Q: The target is a HEAT repeat domain-containing protein from Clostridia, with this sequence: MQEPQNINELIRLMKNGRNESERIAAALDLGNFKSKEVVKALVEQLCIETSRAVQESIVSSLIKIGNENVAELAVELLKSDDAYLRNVGVEILATIGDSALEVFERMIMHPDKDVRQLVVNAIGEGQLKEAVMILRKVVEEDEEENVVAAAVEYLGEIGGSDEDKKAIKQALNRFSSPFFQYVGEVALKKLGG

The starting minibinder is: MLSEAVEEVLEELEGLDPDEQEQLFKLFEELIEELESGEIDEEEFEEAYSKFIDFIKFLAFKR

A: Every structure here, and every gain, loss or lack of change in stability, is a computational estimate rather than a measurement.

Q: The first round changes the binder's F to Y at position 55 and K to A at position 62. What happens?

A: The pair is predicted to destabilize the complex severely, and the variant cannot be placed reliably on the target. Both positions lie in the binder's third helix. F55 rests against the target's nonpolar A149, A150, F179 and V183, where a hydroxyl may be unwelcome. K62 lies along the target's E153 and Y154 and forms salt bridges with E153 and E157, which alanine cannot do. Either mutation could be responsible, and the starting sequence remains the working design.

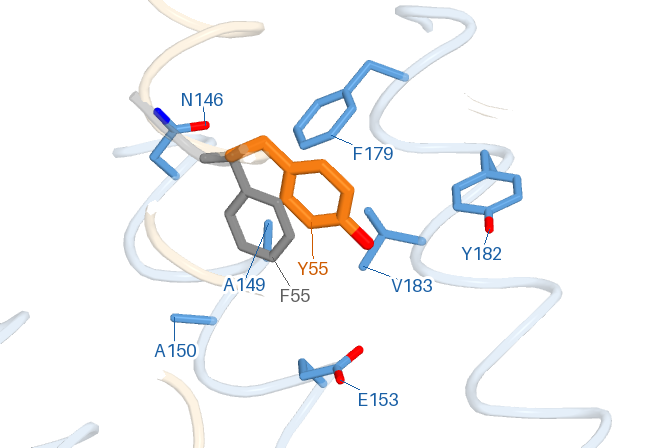
F55Y is laid onto the earlier design's pose near the target's A149, A150, F179 and V183, with the old side chain gray, the new one orange and target residues blue. Only one of the repeated predictions is pictured each time, with dashes for its possible hydrogen bonds; the discussion ignores those that don't recur across predictions.

Q: What about K to S at position 51 with D to L at position 54?

A: A large destabilization is predicted, with no trustworthy binding arrangement. In the third helix, binder K51 makes a salt bridge with target E145 and a backbone hydrogen bond to N146, while D54 only grazes N146. Serine is too short and lacks the charge to keep that bridge, a plausible cause, though the leucine may contribute. Neither is kept.

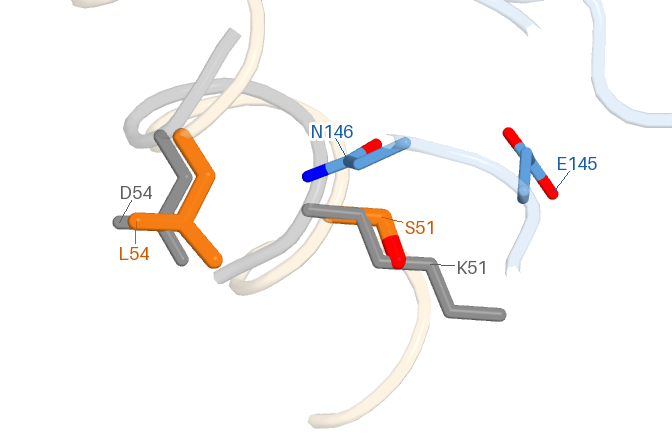
K51S and D54L are shown with the target's E145 and N146.

Q: And K to D at position 51, alongside F to K at position 52?

A: These too are predicted to destabilize the complex greatly, leaving its geometry uncertain. Aspartate would face target E145 with a like charge. Lysine would replace the binder ring that leans on target F179, putting a charge against a nonpolar surface. Both look unfavorable, but their effects cannot be separated.

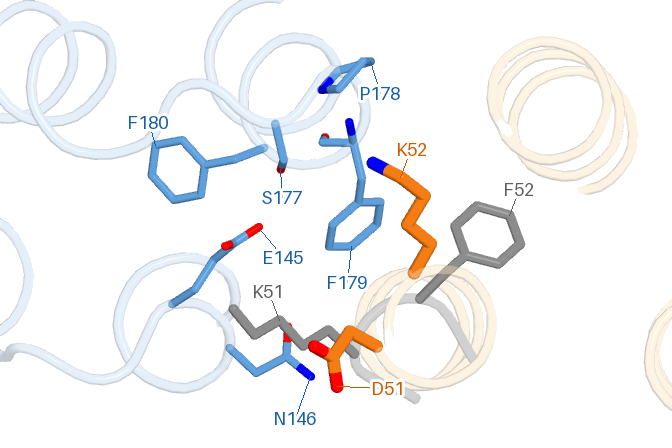
K51D and F52K are laid onto the earlier design's pose near the target's E145, N146 and F179.

Q: How does K to F at position 62 fare alone?

A: It is predicted to destabilize the complex sharply, and no dependable pose emerges. Phenylalanine might still cover target Y154, but it cannot pair with E153 or E157. Alanine also removed this charge, so the acidic patch probably needs a positive partner.

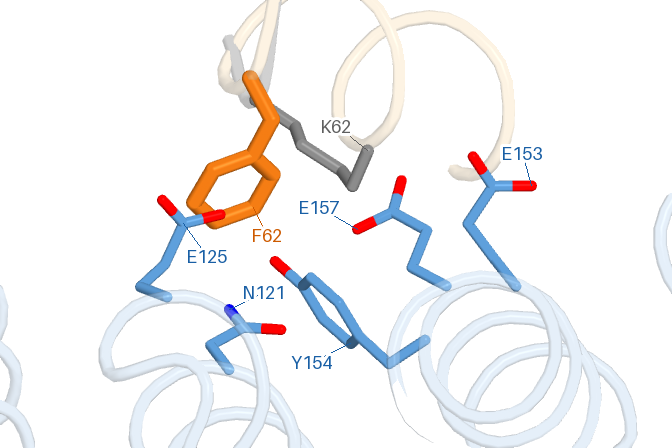
K62F is laid onto the earlier design's pose beside the target's E153, Y154 and E157.

Q: Next come D to E at position 54 and F to S at position 55.

A: Together they are predicted to make the complex far less stable, with the binder's placement unresolved. Glutamate merely lengthens an acid that hardly reaches target N146, whereas serine removes the ring covering A149, A150, F179 and V183. That makes position 55 the likelier culprit, though neither mutation appears alone. The working design is unchanged.

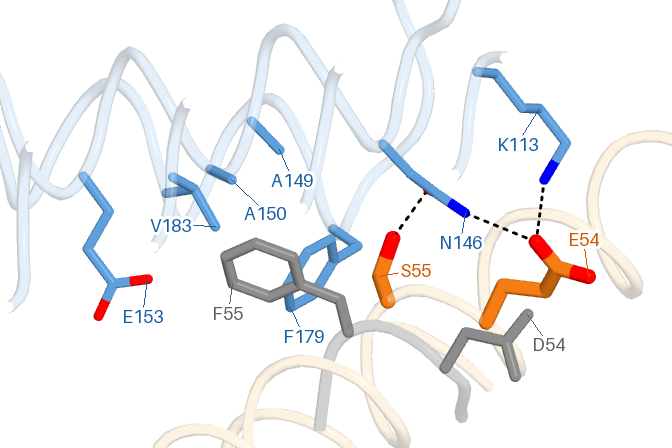
F55S and D54E are shown with target residues including N146, A149, F179 and V183.

Q: What does F to L at position 58 do?

A: The prediction is a strongly destabilized complex, without a credible pose. From the third helix, binder F58 reaches the target's N121, A150, E153 and Y154. Leucine is also hydrophobic, but it is smaller and branched, so it may fail to fill a space suited to a flat ring.

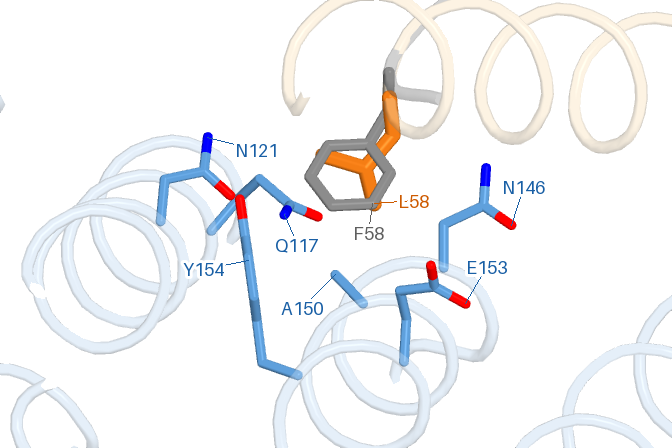
F58L is laid onto the earlier design's pose among the target's N121, A150, E153 and Y154.

Q: Suppose D becomes F at position 54 and F becomes W at position 61.

A: This combination is predicted to stabilize the complex. Where D54 only brushed target N146, F54 lies against both Q117 and N146. F61, also in the third helix, had no lasting contact, but W61 reaches the target's V90, N121 and E125. Elsewhere, binder L27 gains contact with target F179 while F55 loses it. The larger side chains probably help by covering more surface, including the flanks of polar residues, though the credit cannot be divided. Both enter the working design.

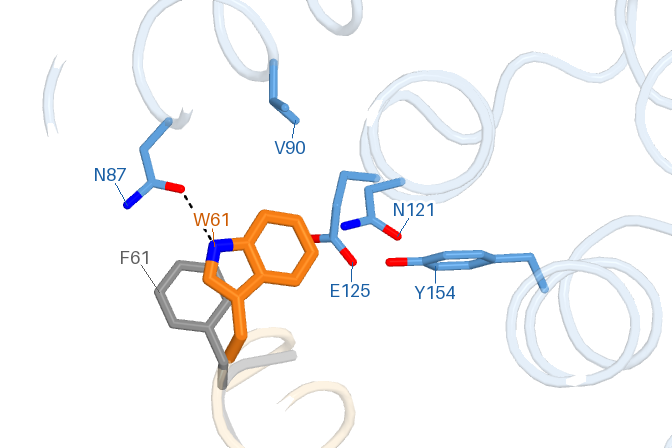
F61W is shown with target residues including V90, N121 and E125.

Q: On that background, what follows from L to V at position 27 and E to Q at position 30?

A: They are predicted to stabilize the complex further. Both sit in the binder's second helix. V27 keeps the leucine's contacts with target F179 and Y182 and adds P178. Q30 also settles against P178, whereas glutamate had no consistent partner. In the third helix, K51 now nestles against target E145 and F179, and F55 regains F179. A smaller side chain and one less charge may let the binder seat more closely. The pair is carried forward.

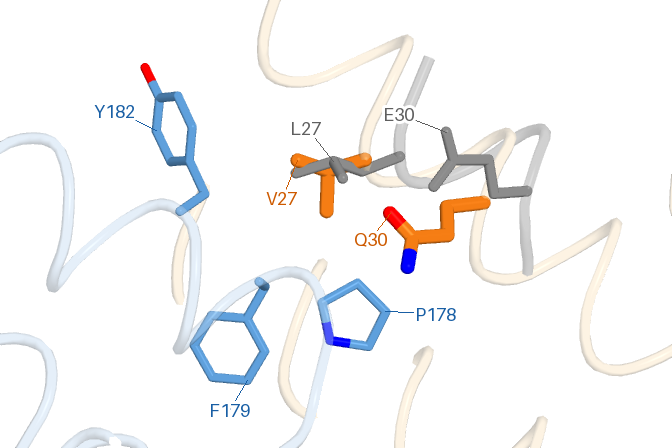
L27V and E30Q are shown with the target's P178, F179 and Y182.

Q: What is the effect of K to L at position 51?

A: It is predicted to destabilize the complex heavily. Leucine still touches the target's E145, N146 and F179, but the salt bridge to E145 and the backbone hydrogen bond to N146 disappear. Binder L59 also loses touch with target E153. Nonpolar contact apparently cannot replace those polar links, so lysine stays.

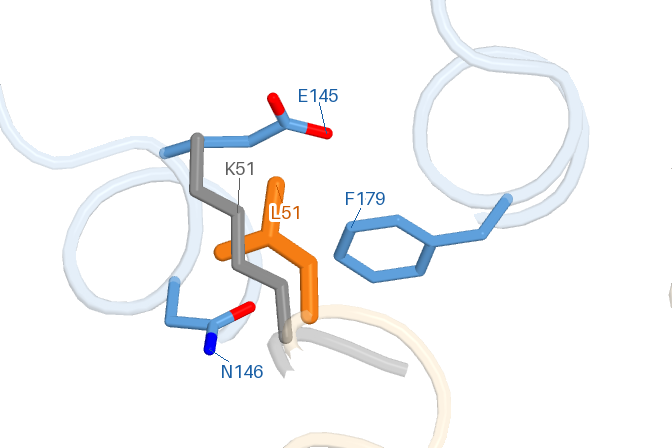
K51L is shown with the target's E145, N146 and F179.

Q: And K to F at position 51?

A: Again the complex is predicted to be greatly destabilized, this time with no reliable pose. A ring might seem a good neighbor for target F179, but it offers E145 no charge. Serine, aspartate, leucine and phenylalanine all lack lysine's positive tip, which suggests that the salt bridge matters.

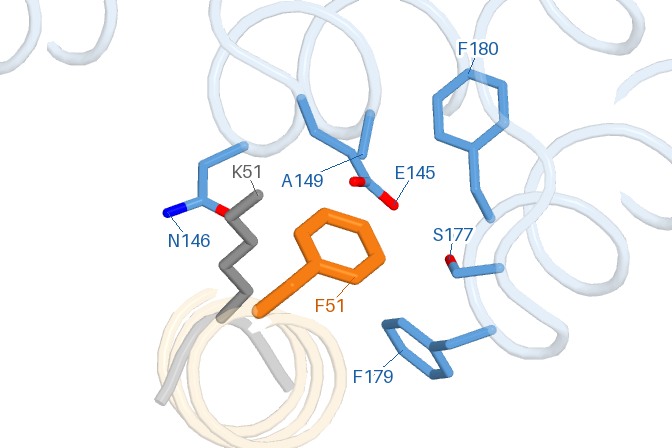
K51F is shown with target residues including E145, N146 and F179.

Q: How about E to M at position 34?

A: This mutation is predicted to stabilize the complex, and it joins the working design. The second-helix residue touches target P178 both before and after, so the contacts alone do not explain the gain. Methionine's flexible, nonpolar chain may simply suit a proline ring better than a carboxylate does.

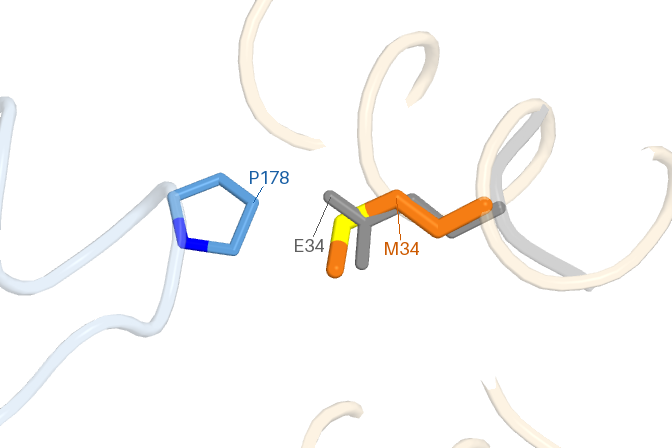
E34M is shown with the target's P178.

Q: What comes of L to Q at position 31 with E to Q at position 44?

A: Predicted stability is essentially unchanged. In the second helix, Q31 makes fuller contact with target P178, which leucine only skimmed. Position 44, in the third helix, has no persistent target contact either way. An added contact need not bring a gain, and neither mutation is adopted.

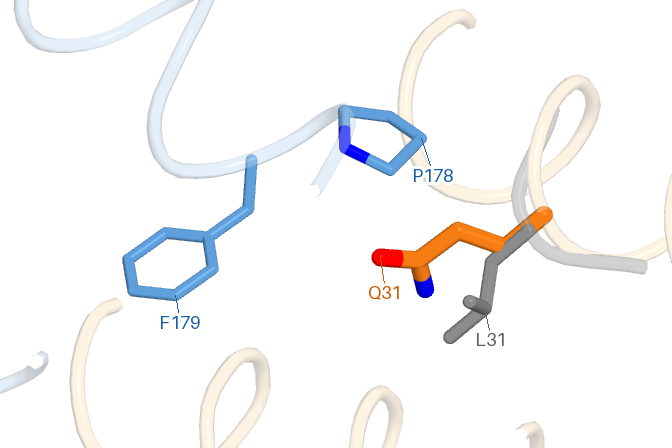
L31Q is shown with the target's P178 and F179.

Q: What if F becomes M at position 58?

A: That is predicted to destabilize the complex badly, leaving the binding mode in doubt. Methionine is more flexible than leucine, yet it likewise lacks a broad, flat face. Taken together, the two results suggest that the site formed by target N121, A150, E153 and Y154 needs more than hydrophobicity. F58 stays.

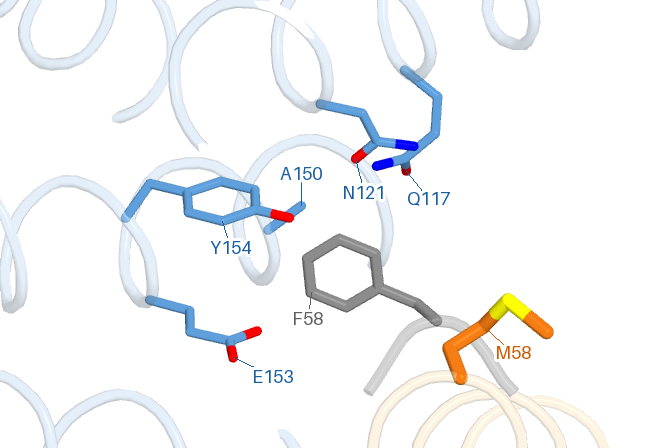
F58M is shown among the target's Q117, N121, A150, E153 and Y154.

Q: Take Q to R at position 30 with F to Q at position 54.

A: The two are predicted to destabilize the complex, though less drastically. R30 keeps the contact with target P178, but Q54 gives up Q117 and only skims K113 and N146. Binder K51 also loses its packing against N146, and W61 loses V90. Removing the ring may loosen the third helix's fit, although arginine could share the blame. Q30 and F54 are retained.

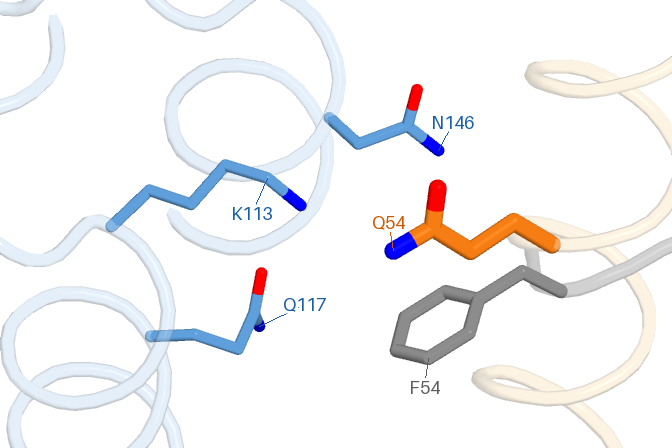
F54Q is shown with the target's K113, Q117 and N146.

Q: What happens with L to K at position 24?

A: A major destabilization is predicted, and the binder's position becomes uncertain. L24, in the second helix, lies against the ring of target Y182. Lysine probably disrupts that nonpolar contact by bringing in a charge that favors water, so leucine remains.

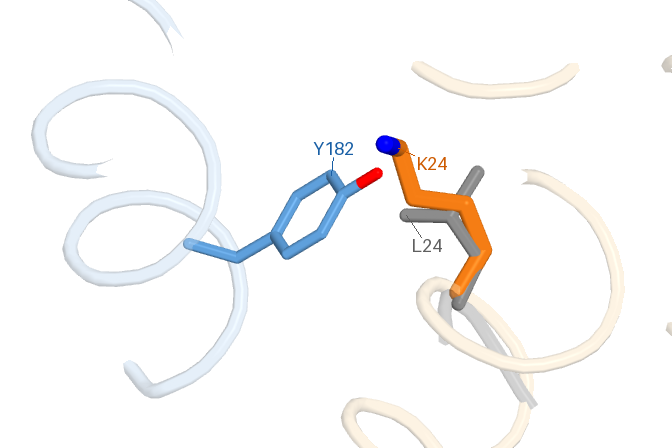
L24K is laid onto the earlier design's pose beside the target's Y182.

Q: And S to E at position 3, together with L to Q at position 31?

A: The complex is predicted to be about as stable as before. Position 3, in the first helix, does not engage the target as either residue. Q31 again meets target P178 with no evident benefit, and the working design stays as it is.

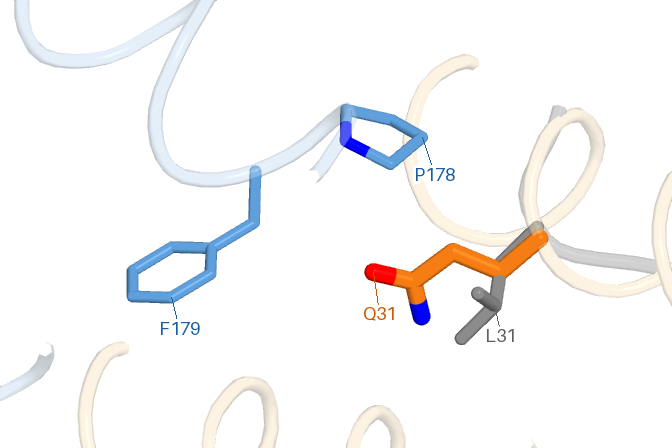
L31Q is shown beside the target's P178 and F179.

Q: Which design comes out best overall?

A: The one carrying V27, Q30, M34, F54 and W61. It is predicted to form a far more stable complex than the starting design, with a confidently modelled interface. Its sequence is: MLSEAVEEVLEELEGLDPDEQEQLFKVFEQLIEMLESGEIDEEEFEEAYSKFIFFIKFLAWKR

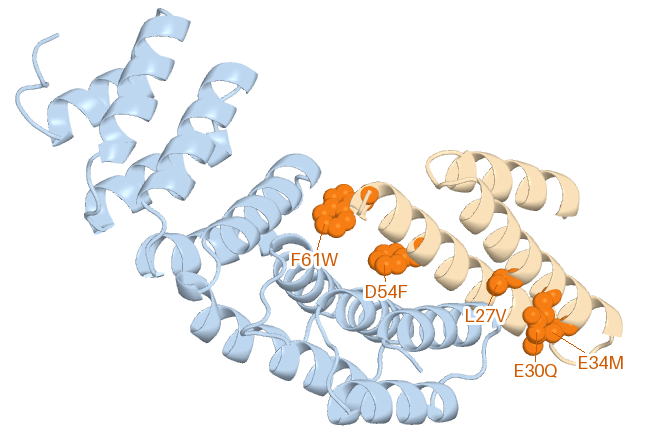
The whole final complex is shown with the target pale blue, the binder pale orange and the side chains that differ from the start as orange spheres.

Q: What does this target want from a binder?

A: The predictions favor a third helix with aromatic residues held between positive charges. Binder K51 pairs with target E145, and K62 with E153 and E157. Between them, F58 fills the site beside target A150 and Y154, while F52 and F55 meet the nonpolar patch around F179, though those two were changed only alongside other mutations. F54 and W61, favored as a pair, extend coverage toward the target's Q117 and V90.

On the second helix, the predictions favor uncharged, mostly nonpolar side chains against the target's P178, F179 and Y182, as supplied by L24, V27, Q30 and M34. They argue against removing either lysine's charge, trading the ring at position 58 for a nonaromatic chain, or putting lysine at position 24.